Scientist: The target is a gammaproteobacterial RelE/ParE family toxin from a type II toxin-antitoxin system.

Its sequence: MNIYKNKVFDKWATKEGIDNEILLKAIKEIESGLFDANLGGNIVKKRVAVGGRGKSGGVRTLLAYQFGNKAFFVYGFAKNVRANIKEDELKALKLYANTLLGYSDKELTKAVQAGVLFEIKNNG

The starting antibody Fv: VH: QVQLVQSGSEVKKPGASVTVSCKASGYTFTNNLMHWVRQAPGQGLEWIGWINPNSGSTNYGQKFEDRVSMTRETSISTAYMELRSLRSDDTAVYYCLTVRLDGENYIAYWGQGTLVTVSS VL: DIQMTQSPSTLSASVGDRVTITCRASQTINDYVAWYQQKPGKAPNILIYKNKPASNGVPARFSGGGSGTEFTLTISGLQPDDFATYYCQQLSPDSRTFGQGTKVEIK

The predicted pose of the binder on its target:
Amino acid sequence: MNIYKNKVFDKWATKEGIDNEILLKAIKEIESGLFDANLGGNIVKKRVAVGGRGKSGGVRTLLAYQFGNKAFFVYGFAKNVRANIKEDELKALKLYANTLLGYSDKELTKAVQAGVLFEIKNNG
Amino acid sequence: QVQLVQSGSEVKKPGASVTVSCKASGYTFTNNLMHWVRQAPGQGLEWIGWINPNSGSTNYGQKFEDRVSMTRETSISTAYMELRSLRSDDTAVYYCLTVRLDGENYIAYWGQGTLVTVSS
Amino acid sequence: DIQMTQSPSTLSASVGDRVTITCRASQTINDYVAWYQQKPGKAPNILIYKNKPASNGVPARFSGGGSGTEFTLTISGLQPDDFATYYCQQLSPDSRTFGQGTKVEIK
């Protein structure tokens, strides 16, 4: 499966101490059907544990996700900052998800080269 | 109107193989895992494995790894479970199962079950 | 595979009782436990998924608890409809093993 994060998410994740190893573990769970909400429009919510906080005290990530194919981490927030995203933000993310999931391999390569997307590689 | 419709009951001799089918409707077949679970008469539930219908990837319980194969045909939204080298203690009702997430609600959909009887 | 040891195997209780069913995992798992209710001749119903109520339709008297290696299903104020067999299931990416079941019977 091809895994990406957008620039906004990457900056947020770095600030929160969320490295790619944590995100890859989340992806393994998602691929086995273990995610926390289906928000429609190919957007899923996944809770991610951050050191010392456990999953109930950790962060929420939103992904544009096509089961067994592509995943894009596009937004993240801490539970104590907000309970959920706003409806208009979710509508915008659904449109963005449709665009992301429609990219060809060539378009994804160009987006990574341009620094718009960051690929998360499973190096073992 | 999610439905999982399984193939009919089977009677087999020890050493034979059986294949149970599970036809899915009412959702996008490739978007959820398909699990197989069995229940011997008067016994508890036993997880056999899952298949990812999009990729074809599988994970099997250790007890079944050497004898089970799970496949699917996406064009007809059908999953298959083959169990080989049957023994009398494989007599059970075999279920397909998918768990769908709708919003934050988890909904489990079970097939009607397929009785497999293994007897000499 | 992670083994789930469920206890007790049978539990006798009266309507209105608080009952607790326990599952012990052979290794530490997160809150990745499900609980199912099964009545004779029927497919199981999911009550708890990832140690939380599976849906808004699950009666409030059912709650999941525990962490690490020990998990519980609690029924507070047992109802006549709750006399059934209950199964825990661990939910890991690699396996989804069930406990042996607990039959809850009328006292």
């Amino acid at each position: 499966m091809n895994i990406y994060k957008n620039k906004v998410f990457d900056k947020w994740a770095t600030k929160e101490g969320i490295d790619n190893e944590i995100l890859l573990k989340a992806i393994k769970e998602i691929e086995s059907g273990l995610f926390d909400a289906n928000l429609g429009g190919n957007i899923v919510k996944k809770r991610v544990a951050v050191g010392g906080r456990g999953k109930s005290g950790g962060v929420r990530t939103l992904l544009a996700y096509q089961f067994g194919n592509k995943a894009f981490f596009v937004y993240g927030f801490a539970k104590n900052v907000r309970a959920n995203i706003k409806e208009d933000e979710l509508k915008a993310l659904k449109l963005y998800a449709n665009t992301l999931l429609g990219y060809s391999d060539k378009e994804l390569t160009k987006a990574v080269q341009a620094g718009v997307l960051f690929e998360i590689k499973n190096n073992g | 109107q999610v439905q999982l419709v399984q193939s009919g009951s089977e009677v087999k001799k020890p050493g034979a193989s059986v294949t149970v089918s599970c036809k899915a409707s009412g959702y996008t077949f490739t978007n959820n895992l398909m699990h197989w679970v069995r229940q011997a008469p008067g016994q508890g539930l036993e997880w056999i494995g899952w298949i990812n219908p999009n990729s074809g990837s599988t994970n099997y319980g250790q007890k079944f790894e050497d004898r089970v194969s799970m496949t699917r045909e996406t064009s007809i939204s059908t999953a298959y479970m083959e169990l080989r080298s049957l023994r009398s203690d494989d007599t059970a009702v075999y279920y397909c199962l998918t768990v769908r997430l709708d919003g934050e609600n988890y909904i489990a959909y079970w097939g009607q079950g397929t009785l497999v009887t293994v007897s000499s | 595979d992670i083994q789930m040891t469920q206890s007790p195997s049978t539990l006798s209780a009266s309507v209105g009782d608080r009952v607790t069913i326990t599952c012990r995992a052979s290794q530490t798992i997160n809150d990745y436990v499900a609980w199912y209710q099964q009545k004779p001749g029927k497919a199981p119903n999911i009550l708890i998924y990832k140690n939380k109520p599976a849906s808004n339709g699950v009666p409030a008297r059912f709650s999941g608890g525990g962490s690490g290696t020990e998990f519980t299903l609690t029924i507070s104020g047992l109802q006549p409809d709750d006399f059934a067999t209950y199964y825990c299931q661990q939910l890991s990416p690699d396996s989804r093993t069930f406990g042996q079941g607990t039959k809850v019977e009328i006292k």

Where is the site?

Colleague: It spans helical Lys28 to Ser32, a loop through Leu34 and Phe35, strand residues Asp36 to Asn38 and Lys45 to Arg47, and the Phe67 loop. Unprefixed residues are the target's; H: and L: mark the binder's heavy and light chains, each numbered sequentially. All structures and binding changes are computed, not measured.

Scientist: The first trial puts tyrosine in place of H:Asn52, arginine in place of H:Leu101, glutamine in place of H:Gly103 and serine in place of H:Tyr106. H:Asn52 touches Phe67; the others, in CDR-H3, line Phe35 to Asn38. Is this a poorer binder?

Colleague: No, a predicted equivalent, so the start remains our template, the best design so far. H:Tyr52 gains hydrogen bonds to the Phe67 and Gly68 backbones, and H:Arg101 to those of Phe35 and Asp36. Bonds lost at H:Asn54 and H:Ser106 may offset them.

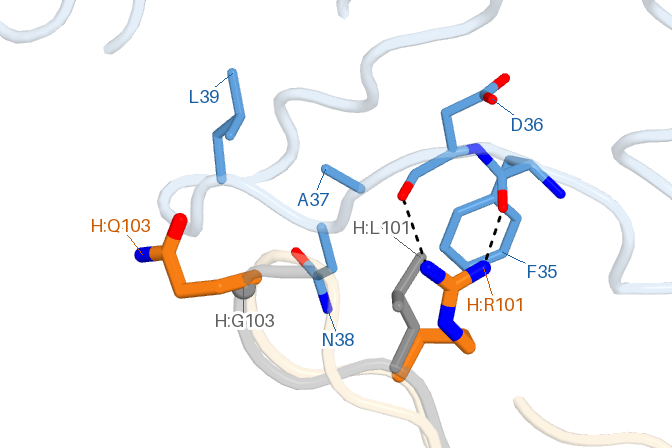
H:Arg101 and H:Gln103 beside Phe35 to Leu39, with old side chains gray, new ones orange and target residues blue. These views use one predicted model apiece and draw its polar contacts as dashes; the text counts only contacts that most of the models share.

Scientist: Take lysine in place of H:Ser57, which lacks steady contact, and histidine in place of H:Leu101, which lies along Phe35 to Asn38. Is that a downgrade?

Colleague: No, a predicted upgrade, and both enter the template. H:His101 keeps the Phe35 packing and Asn38 bond while hydrogen-bonding to Phe35's backbone, as L:Tyr49 now does instead of H:Tyr106. A polar ring may suit exposed backbone, though H:Lys57 could contribute without steady contact.

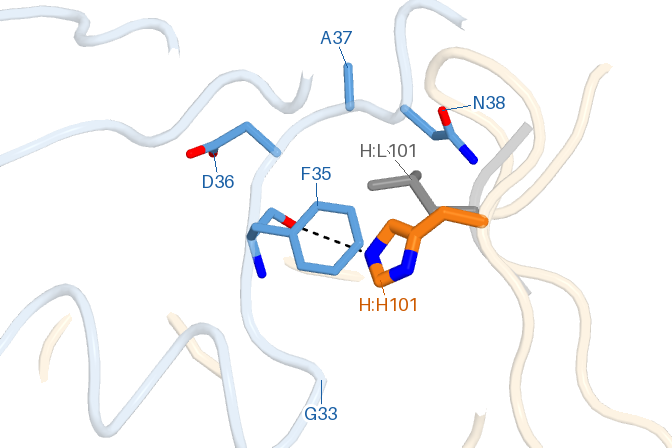
Histidine in place of H:Leu101, near Phe35 and Asn38.

Scientist: Would arginine in place of that framework L:Tyr49, with isoleucine in place of L:Leu91, which rests against Leu34, compromise the hold?

Colleague: Yes, a weaker hold is predicted. Both contacts survive, but L:Tyr32 loses its hydrogen bond to Lys46, possibly explaining the decline.

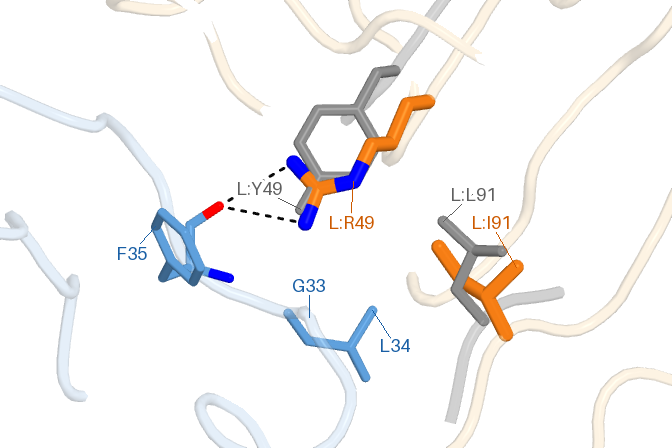
The L:Arg49 and L:Ile91 substitutions beside Leu34 and Phe35.

Scientist: Pair isoleucine in place of L:Leu91 with phenylalanine in place of L:Tyr32, which touches Leu34 and bonds to Lys46. A poorer binder?

Colleague: Yes, as modelled. L:Phe32 nestles against Glu29 and Leu34 but has no hydroxyl for Lys46. This trial and the previous one share both that loss and the isoleucine, so either could be responsible.

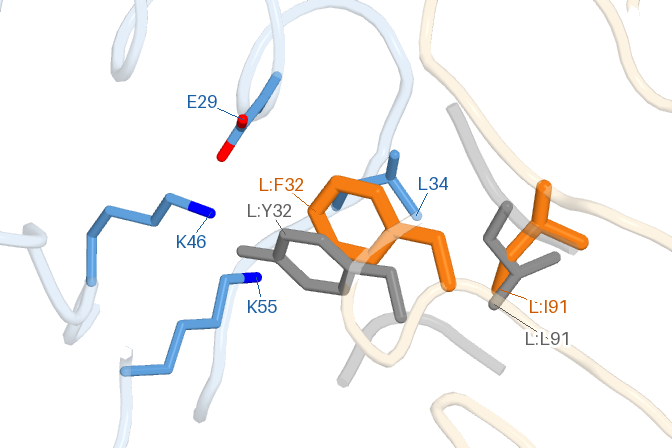
The L:Phe32 and L:Ile91 substitutions near Glu29, Leu34 and Lys46.

Scientist: Next come histidine in place of H:Asn32, threonine in place of H:Val99, glutamate in place of H:Ile107 and serine in place of L:Pro93. The asparagine grazes Phe67, the proline meets Lys28 and Glu29, and the others lack steady contacts. A downgrade?

Colleague: Yes, a large predicted one, with no reliable placement of the binder. Losing proline might loosen CDR-L3, but there are no contacts to judge by.

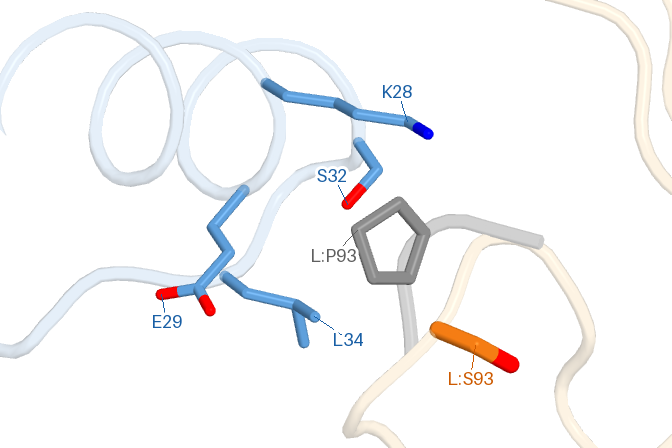
The L:Ser93 substitution overlaid on the template's pose, near Lys28 and Glu29.

Scientist: Consider alanine in place of H:Gly103, arginine in place of L:Tyr32, glutamine in place of L:Tyr49 and isoleucine in place of L:Arg96. The originals hydrogen-bond to Asn38, Lys46, Phe35 and Ser32, respectively. Would the hold suffer?

Colleague: Yes, severely, the prediction suggests. No trustworthy arrangement emerges, perhaps because several polar anchors change together.

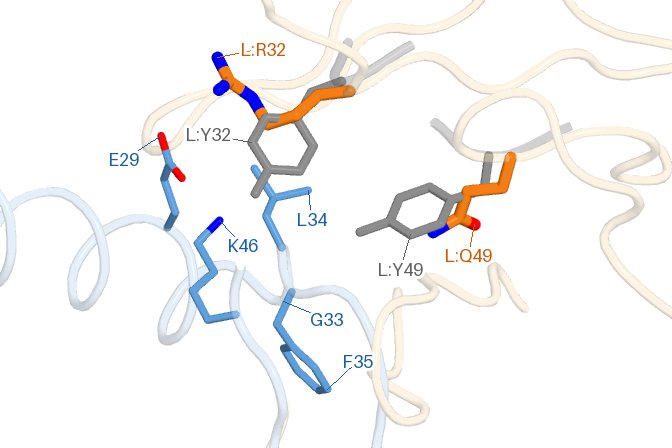
The L:Arg32 and L:Gln49 substitutions on the template's pose, near Phe35 and Lys46.

Scientist: Does asparagine in place of L:Tyr49, Phe35's partner, with phenylalanine in place of L:Arg96, which engages Ser32 and Leu34, make a poorer binder?

Colleague: No, a computed equivalent, so the template stays. Both positions lose their hydrogen bonds, but fresh packing may compensate: H:His101 against Gly33, and L:Pro93 against Ser32 and Leu34.

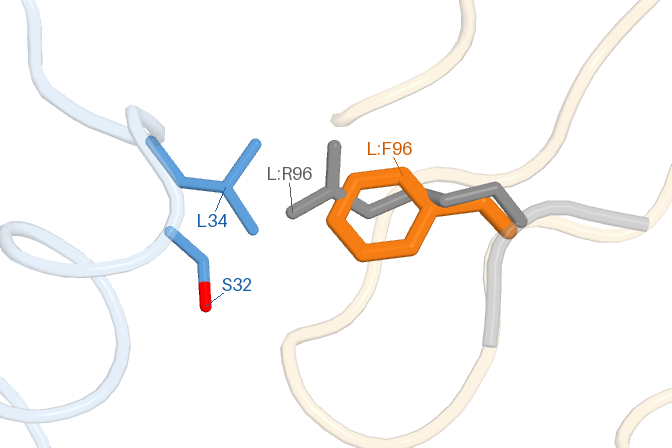
Phenylalanine in place of L:Arg96, beside Ser32 and Leu34.

Scientist: Now take methionine in place of H:Leu33 and arginine in place of H:Asn52, both Phe67 contacts, plus valine in place of L:Leu91 and aspartate in place of L:Ser92, both beside Leu34. A downgrade?

Colleague: Yes, a steep one in the prediction. H:Arg52 bonds to Glu31 and Ser32, but both heavy-chain positions abandon Phe67, and L:Arg96 loses contacts. Uncovering that hydrophobic ring may be costly.

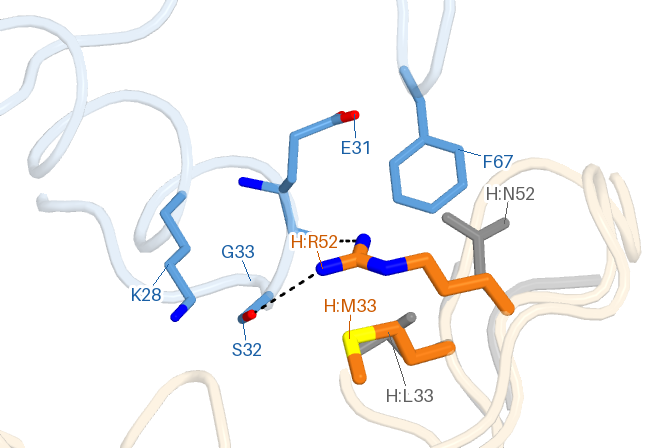
The H:Met33 and H:Arg52 substitutions near Glu31, Ser32 and Phe67.

Scientist: Would asparagine in place of H:Glu104, which skims Asp36, Ala37 and Lys45, and glutamine in place of L:Lys50, salt-bridged to Asp36, compromise the hold?

Colleague: Yes, it is expected to weaken. L:Gln50 and H:Tyr106 gain bonds to the target's backbone, which apparently cannot make up for the lost charges.

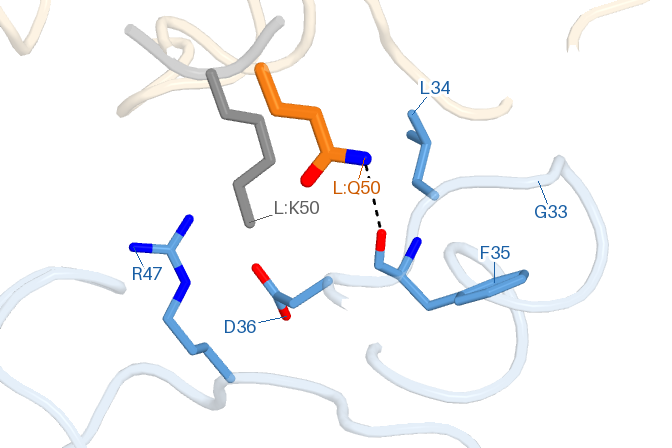
Glutamine in place of L:Lys50, near Phe35, Asp36 and Arg47.

Scientist: By Phe67, put arginine in place of H:Asn31 and aspartate in place of H:Leu33. Add arginine in place of L:Asp31 and serine in place of L:Asp94, which pair with Arg47 and Lys28. A poorer binder?

Colleague: Yes, predicted to be far poorer, without a dependable docking position. Removing salt bridges while setting a charge beside Phe67 is a plausible cause.

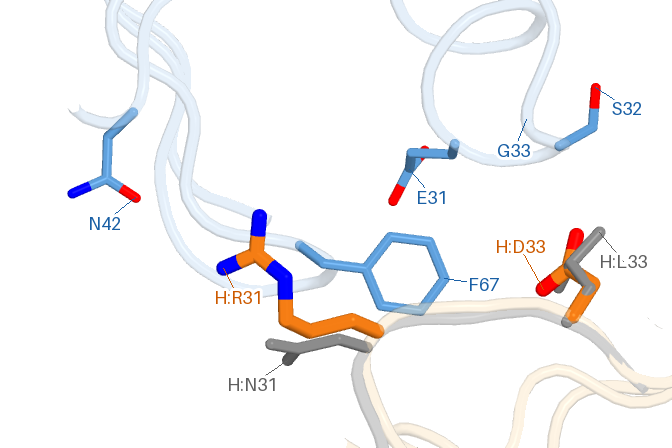
The H:Asp33 and H:Arg31 substitutions on the template's pose, near Ser32 and Phe67.

Scientist: Another trial has histidine in place of H:Asn32 and phenylalanine in place of H:Asn54, both brushing Phe67, phenylalanine in place of H:His101 at Phe35, and serine in place of L:Pro93 at the helix. A downgrade?

Colleague: Yes, a major computed one, leaving the complex uncertain. Phenylalanine lacks histidine's hydrogen-bonding nitrogens, but no single substitution can be blamed.

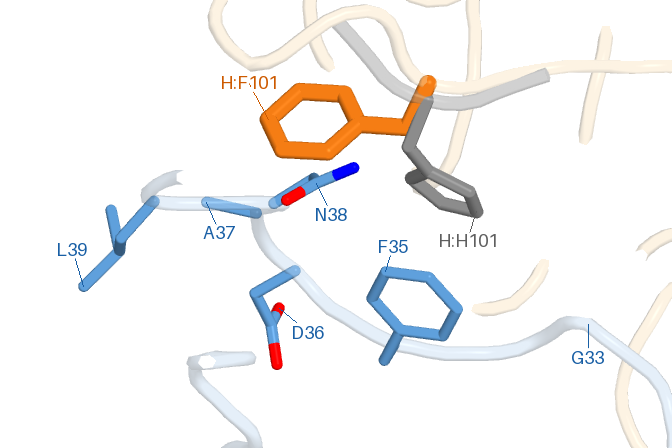
The H:Phe101 substitution on the template's pose, near Phe35 and Asn38.

Scientist: Would serine in place of H:Asp102, which grazes Asn38, and isoleucine in place of L:Pro93, against Lys28 and Glu29, loosen the hold?

Colleague: Yes, according to the model. H:Ser102 has no steady contact. L:Ile93 keeps the packing, but neighbouring L:Asp94 loses its salt bridge to Lys28, suggesting that proline's rigidity positions it.

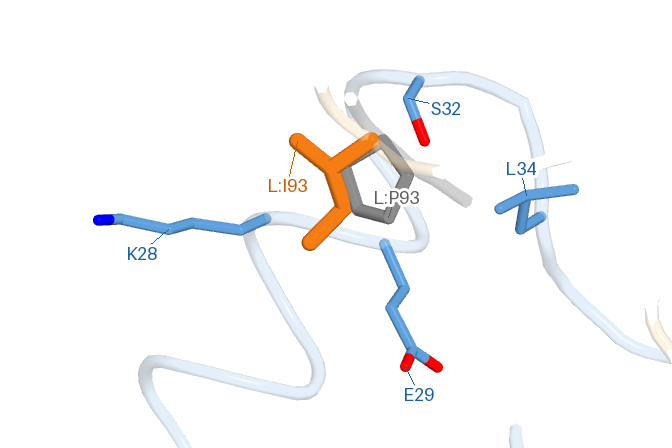
Isoleucine in place of L:Pro93, beside Lys28 and Glu29.

Scientist: Take histidine in place of H:Asn32 near Phe67, threonine in place of noncontacting H:Ile107 and, against the helix, alanine in place of L:Pro93 and tyrosine in place of L:Arg96. A poorer binder?

Colleague: Yes, much poorer by prediction, with no credible geometry to inspect. Proline is missing again, though the other substitutions may matter.

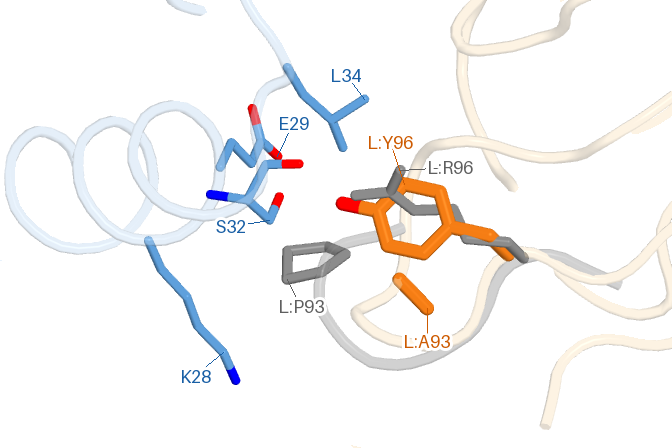
The L:Tyr96 and L:Ala93 substitutions on the template's pose, near Lys28 and Ser32.

Scientist: Combine histidine in place of H:Asn32 near Phe67, proline in place of H:Val99 and valine in place of H:Arg100, neither a steady contact, and phenylalanine in place of L:Tyr49, bonded to Phe35. A downgrade?

Colleague: No, a predicted upgrade, and all four join the template. L:Phe49 trades the hydrogen bond for hydrophobic packing against Leu34. H:His32 only brushes Phe67, while H:Pro99 and H:Val100 might shape CDR-H3 without steadily touching the target. Their contributions cannot be separated.

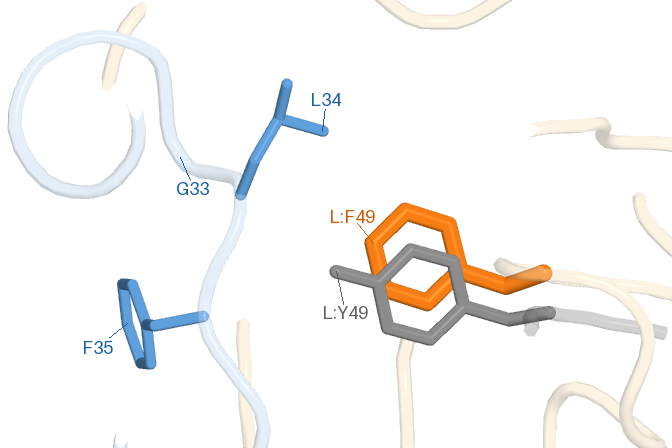
Phenylalanine in place of L:Tyr49, beside Leu34 and Phe35.

Scientist: Consider threonine in place of H:Asn54, arginine in place of H:Tyr106, leucine in place of L:Phe49 and valine in place of L:Asp94. The originals respectively bond to Phe67, graze Gly33, cover Leu34 and pair with Lys28. Would the hold suffer?

Colleague: Yes, greatly, as modelled, and the binder's position is unresolved. Valine cannot form the Lys28 salt bridge, which may be part of the cause.

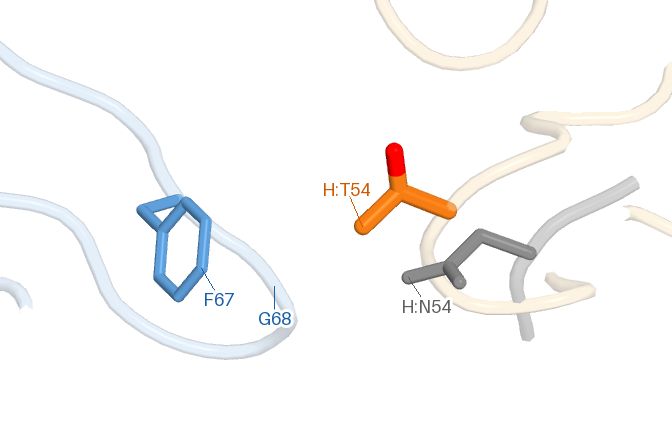
Threonine in place of H:Asn54, near Phe67 and Gly68.

Scientist: Does isoleucine in place of H:Leu33, against Ser32 and Phe67, with leucine in place of L:Asp94, Lys28's partner, make a poorer binder?

Colleague: Yes, a far poorer one is predicted. H:Ile33 retains its contacts, but L:Leu94 leaves Lys28 and L:Phe49 leaves Leu34. The lost salt bridge is the likelier cause, though it is not isolated.

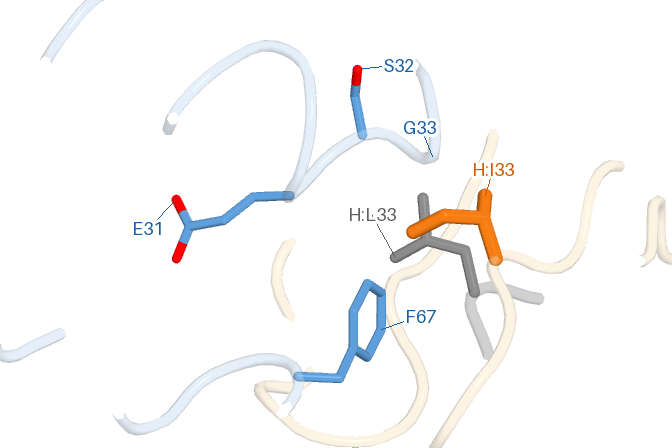
Isoleucine in place of H:Leu33, beside Ser32 and Phe67.

Scientist: Which design is best overall?

Colleague: The one carrying H:His32, H:Lys57, H:Pro99, H:Val100, H:His101 and L:Phe49. Its predicted binding is far better than the start's, with moderate confidence in the interface.

Its sequence: VH: QVQLVQSGSEVKKPGASVTVSCKASGYTFTNHLMHWVRQAPGQGLEWIGWINPNSGKTNYGQKFEDRVSMTRETSISTAYMELRSLRSDDTAVYYCLTPVHDGENYIAYWGQGTLVTVSS VL: DIQMTQSPSTLSASVGDRVTITCRASQTINDYVAWYQQKPGKAPNILIFKNKPASNGVPARFSGGGSGTEFTLTISGLQPDDFATYYCQQLSPDSRTFGQGTKVEIK

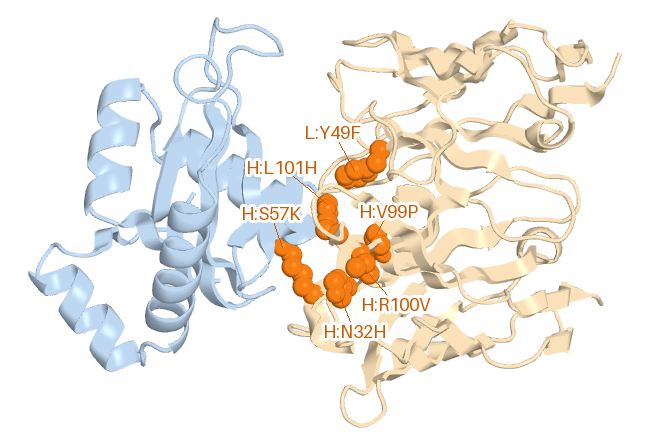
The final complex, with the target pale blue, the binder pale orange and substituted side chains as orange spheres.

Scientist: What does this target want from a binder?

Colleague: The predictions favor hydrophobic cover for Leu34 from L:Tyr32, L:Phe49 and L:Leu91, and for Phe67 from H:Leu33. They favor a hydrogen-bonding ring at H:His101 against Phe35, with backbone bonds from it and H:Gly103 to Asn38. Around these sit complementary charges: L:Asp94 for Lys28, L:Lys50 for Asp36 and H:Glu104 for Lys45.

They disfavor replacing L:Pro93 or L:Asp94, removing L:Tyr32's hydroxyl, or uncovering Phe67, whereas L:Arg96's bonds appear dispensable in one setting. Since substitutions always come in groups here, each preference remains an inference.